The target is MPN domain-containing protein.

Target sequence: MVQMKQEFIEEMVAHAKADLPNECCGILAGPDGKVMKVYRMSNVEASPFRFVMDPGELVQIDTEAGENGWELLAIYHSHTRSEAYPSDTDVRIAGGTAGLWPDVRYVLVSLMDMDDPSVRIFDITNDVVTEEPLEVV

Starting nanobody, numbered sequentially along its chain, as is the target: QVQLQESGGGLVQAGGSLRLSCAASGYTDNILYMGWYRQAPGKEREFVAAILGEDSTRYADSVKGRFTISRDNAKNTVYLQMNSLKPEDTAVYYCAANKLVDGDWVNYWGQGTQVTVSS

Every structure here, and every gain, loss or tie in binding, was computed rather than measured.

## Mutant 1: Y33L, L100F, W105M

Three binder residues changed together: Y33 had rested on target L100, the binder's own L100 on target V52 and P55, and W105 on target P55, G96 and T97. In a word, the prediction for Y33L, L100F and W105M was worse. No reliable pose emerged, and the loss could not be assigned to any one substitution.

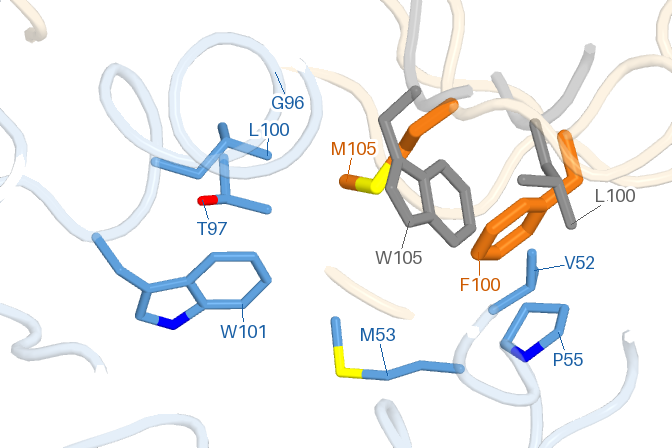
W105M and L100F near target V52, P55, G96 and T97, with old side chains gray, new ones orange and target residues blue. Throughout, dashed lines are the polar contacts of just the one model drawn; only those that persist from model to model count as bonds in the text.

## Mutant 2: W105M

W105M alone replaced the CDR3 tryptophan lying against target P55, G96 and T97. This mutant's predicted grip was looser than the starting design's. Its placement was uncertain, but a flexible methionine probably could not cover that surface as a broad ring did.

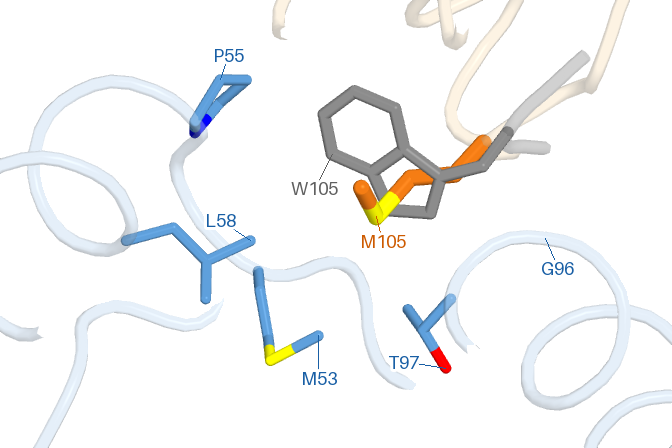
W105M beside target P55, G96 and T97.

## Mutant 3: D104S

D104S removed a CDR3 aspartate that formed salt bridges with target R50 and R92. With it in place, the binder was predicted to underperform the running best. No dependable pose was found, though losing a negative charge beside two arginines was a plausible cause.

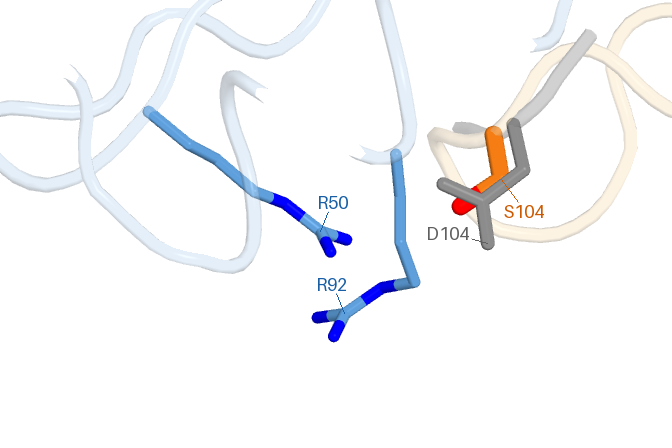
D104S with target R50 and R92.

## Mutant 4: L32P, G53Y

L32P replaced a CDR1 leucine touching target L58 and W101, while G53Y enlarged a CDR2 glycine that grazed target V59. Relative to the running best, still the starting design, the pair made a poorer predicted binder. The complex could not be modelled with confidence. Proline may have distorted its loop, or tyrosine may have crowded the interface.

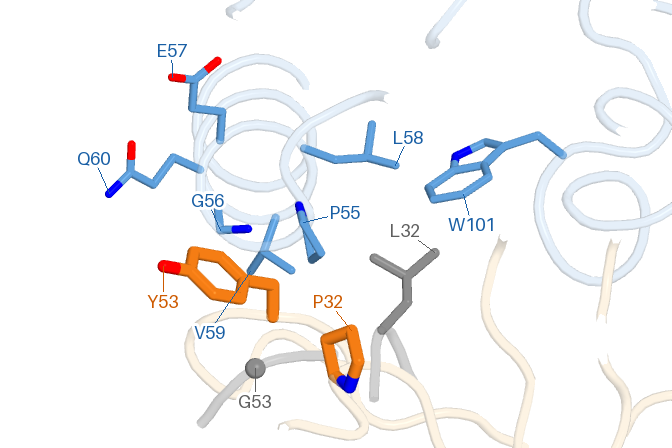
L32P and G53Y laid onto the earlier pose, near target L58, V59 and W101.

## Mutant 5: Y33F, D55H

Here Y33F in CDR1 and D55H in CDR2 were examined. The tyrosine had touched target L100, while the aspartate had no stable partner. Predicted binding was greatly enhanced, and this mutant became the running best.

Binder F33 reached both target L100 and W101. Binder H55 lay against target D62, T63 and G66, with a backbone hydrogen bond to D62. Neighboring contacts rearranged, with binder A50 replacing binder F47 against target L100. Dropping the hydroxyl probably suited the nonpolar patch, and dropping the aspartate may have eased repulsion from target D62, but neither substitution was tested alone.

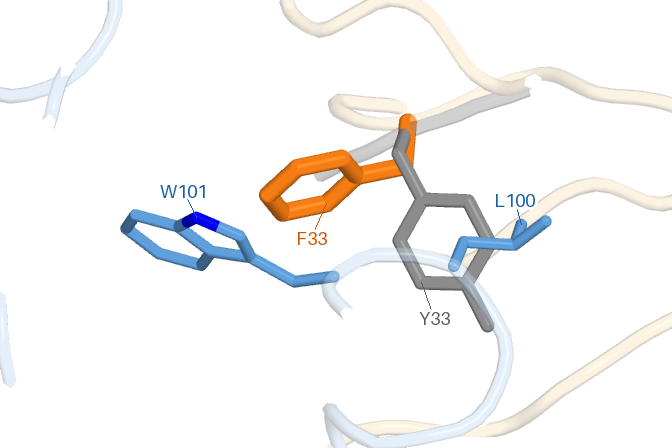
Y33F beside target L100 and W101, with the old binder laid onto the new pose.

## Mutant 6: A50V

A50V enlarged the CDR2 alanine now sitting against target L100. Summed up in a word, its computed effect was worse. Valine kept that contact, but among other shifts, binder H55 lost its packing on target D62 and binder W105 left target G96. The branched side chain may have nudged the surfaces out of alignment.

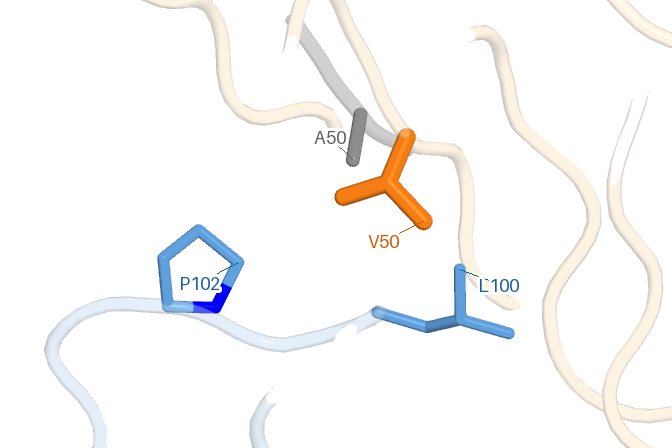
A50V near target L100 and P102.

## Mutant 7: F33I, H55N

F33I removed the ring against target L100 and W101, and H55N removed the one against target D62, T63 and G66. The mutant's modelled grip was far looser than before. It had no trustworthy pose. Smaller side chains may have left either patch poorly covered.

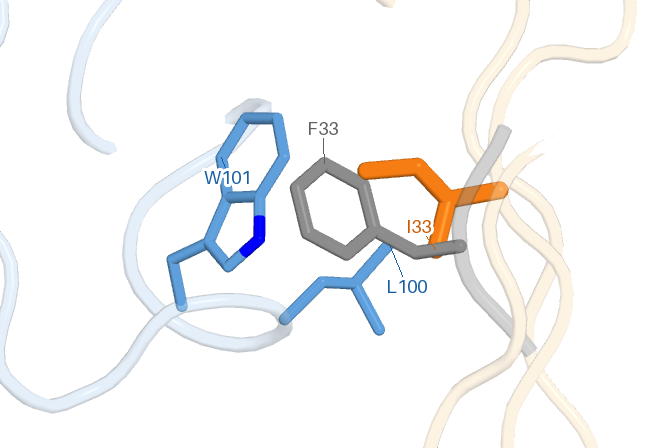
F33I with target L100 and W101.

## Mutant 8: F33M, G53Q, A97S

F33M changed the same partner of target L100 and W101, while G53Q and A97S changed residues that only brushed target D62 and L100, respectively. With all three in place, the binder was predicted to roughly match the running best, and they were not kept.

Binder M33 held both contacts and Q53 reached target V59, while contacts with target P55 and T63 were lost elsewhere. This suggested that position 33 could manage without a ring, although its companions may have compensated.

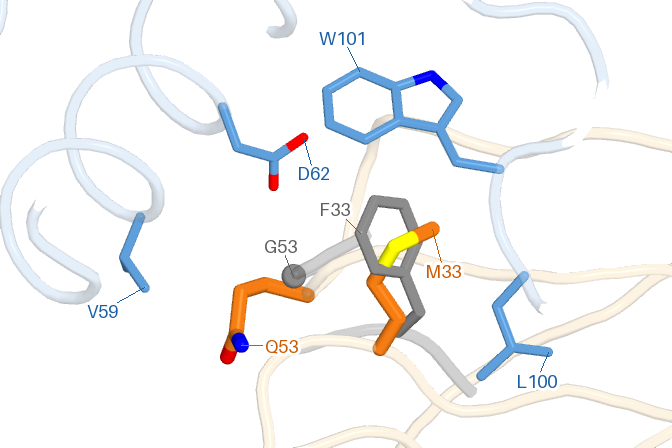
F33M and G53Q near target V59, D62, L100 and W101.

## Mutant 9: M34R

M34R put a charge at a CDR1 position that scarcely met target L100. Relative to the running best, it made an equivalent predicted binder and was not carried forward. Arginine's contact was just as marginal, which probably explained the indifference.

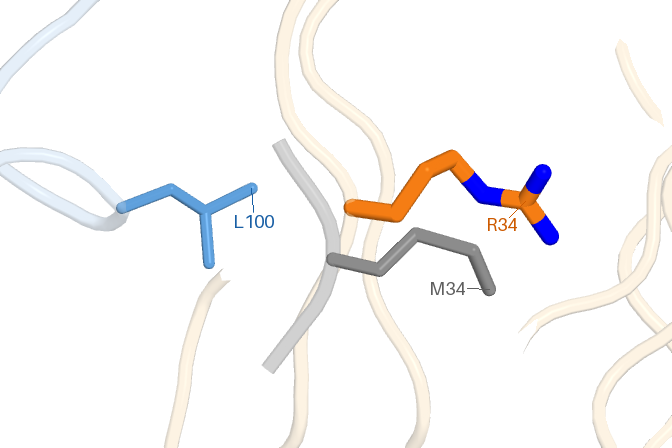
M34R near target L100.

## Mutant 10: D29F, D104E, W105F

This mutant combined D29F, D104E and W105F. In the running best, binder D29 had no lasting contact, D104 no longer held its original salt bridges, and W105 lay on target G96 and T97. Computed binding was enhanced, and all three substitutions were carried forward.

Binder E104 formed a salt bridge with target R92 and leaned on target I93, F105 kept target T97, and F29 found no partner. Elsewhere, binder L100 gained target M53, binder N98 lost its hydrogen bond to target G96, and binder D102 approached the like-charged target E45. Glutamate's longer reach may have helped, but its share was not isolated.

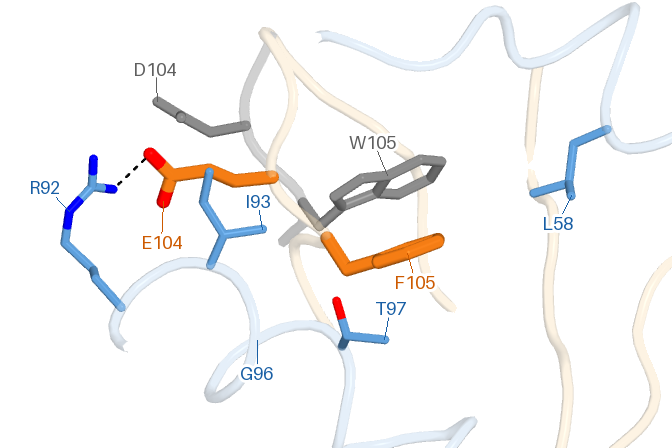
W105F and D104E beside target R92, I93, G96 and T97.

## Mutant 11: N107D

N107D added a negative charge where a CDR3 asparagine skimmed target G96, G99 and L100. In brief, the prediction was far worse. Aspartate only grazed target G96, binder L100 lost target M53, and binder D102 lost a backbone hydrogen bond to target R50. A carboxylate was probably costly beside a surface with no positive charge to offset its loss of water.

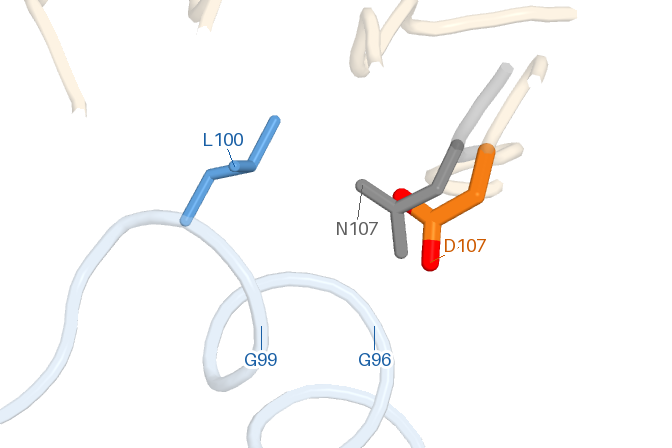
N107D near target G96, G99 and L100.

## Mutant 12: F105V

F105V shrank the CDR3 residue resting on target T97. The mutant's predicted grip was much looser than before. Valine touched target G96 instead, and the binder lost packing on target M53 and I93. Together with W105M, this suggested that the site needed a flat aromatic face, beyond mere hydrophobicity.

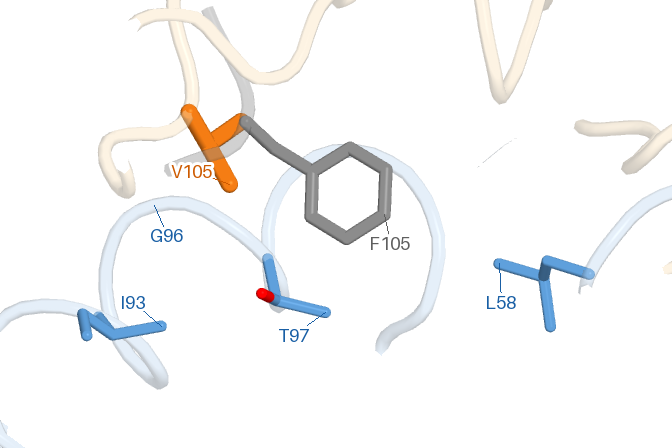
F105V with target I93, G96 and T97.

## Mutant 13: T57K

T57K replaced a CDR2 threonine that made no consistent contact with the target. With lysine in place, the binder was predicted to outbind the running best, and it took over that role. Lysine had no steady partner either, so the contacts did not explain the gain.

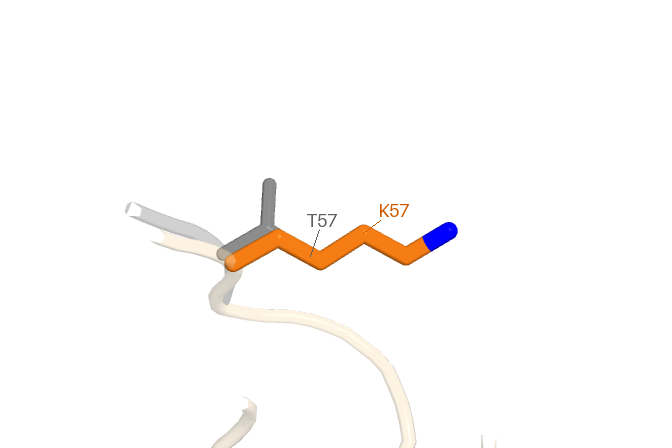
T57K, with no target residue close enough to draw.

## Mutant 14: F33Y, H55R, K57P

F33Y restored the hydroxyl beside target L100 and W101, H55R replaced the histidine on target D62 and G66, and K57P changed the unpartnered lysine. Relative to the running best, these made a far poorer predicted binder.

The pose shifted. Binder Y33 lost target W101, R55 merely brushed target T63, P57 remained without a partner, and framework Y37 lost its hydrogen bond to target G99. The tyrosine echoed the starting design, but arginine's length or proline's rigidity could also have been responsible.

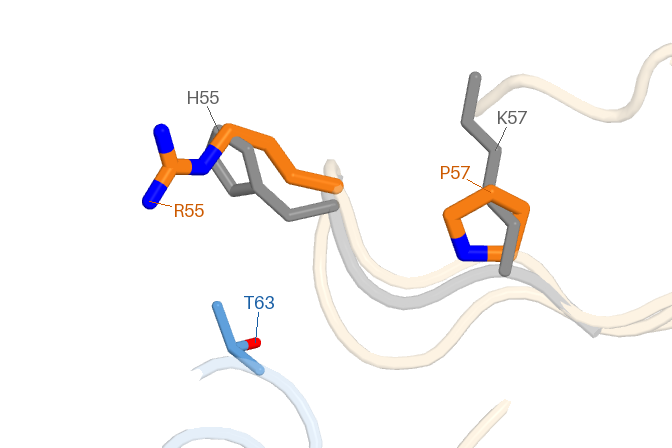
H55R and K57P with target T63, the old binder laid onto the new pose.

## Mutant 15: L52F, R58L

Here L52F and R58L were examined in CDR2. The leucine had touched target L58 and D62, while the arginine had hydrogen-bonded to the backbone of target L72 and lain against target W101. Predicted binding was sharply diminished, and no convincing pose remained. Leucine could not supply arginine's side-chain hydrogen bonds, and phenylalanine may have been too bulky.

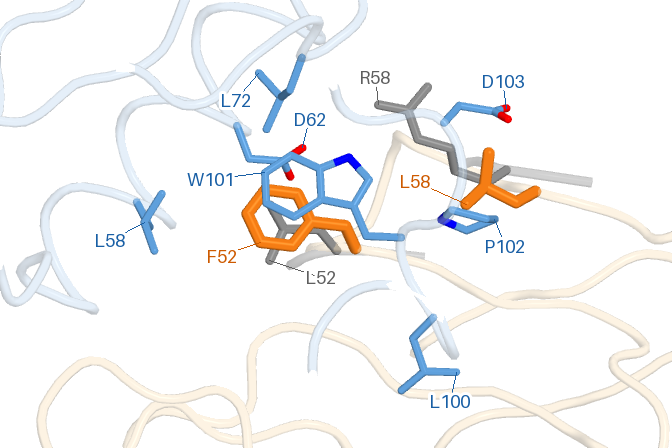
L52F and R58L near target L58, D62, L72 and W101.

## Mutant 16: E104R, F105L, N107I

E104R reversed the charge paired with target R92, F105L removed the ring now on target T97 and W101, and N107I replaced the asparagine skimming target G96, G99 and L100. Put briefly, the computed result was far worse.

Binder R104 had no stable contact, L105 kept only target T97, and I107 settled on target G99. Charge repulsion and the missing ring were both plausible causes.

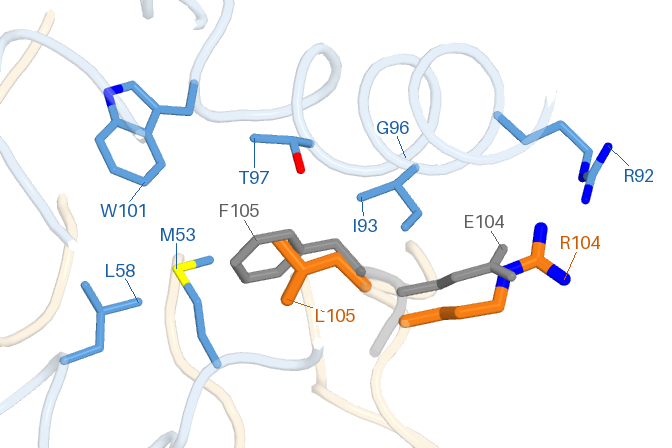
F105L and E104R near target R92, I93, T97 and W101.

## The resulting design

The overall best was mutant 13, which carried D29F, Y33F, D55H, T57K, D104E and W105F. It was predicted to bind far better than the start, with a confidently modelled interface.

Final sequence: QVQLQESGGGLVQAGGSLRLSCAASGYTFNILFMGWYRQAPGKEREFVAAILGEHSKRYADSVKGRFTISRDNAKNTVYLQMNSLKPEDTAVYYCAANKLVDGEFVNYWGQGTQVTVSS

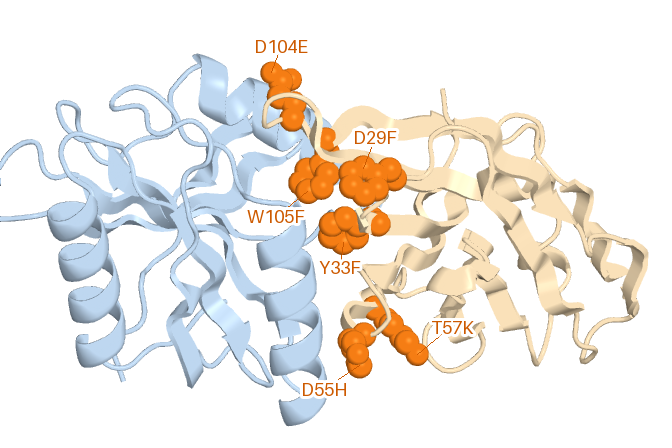
The whole final complex, with the target pale blue, the binder pale orange and side chains that differ from the start as orange spheres.

The predictions favored nonpolar cover for target L100 and W101, supplied by phenylalanine at binder position 33 (perhaps also methionine) and a small alanine at 50. Around target D62 and L72, they favored binder L52, H55, S56 and R58, mixing packing with hydrogen bonds, while binder Y37 held the backbone of target G99. In CDR3, they favored an acidic residue at 104 facing target R92 and an aromatic ring at 105 on target T97. Lysine at binder position 57 helped for no visible reason.

In the binder, the predictions argued against valine at 50, serine at 104, nonaromatic residues at 105 and aspartate at 107. Replacing H55, changing L52 and R58, or reversing the charge at 104 also looked unfavorable, though only in combined substitutions.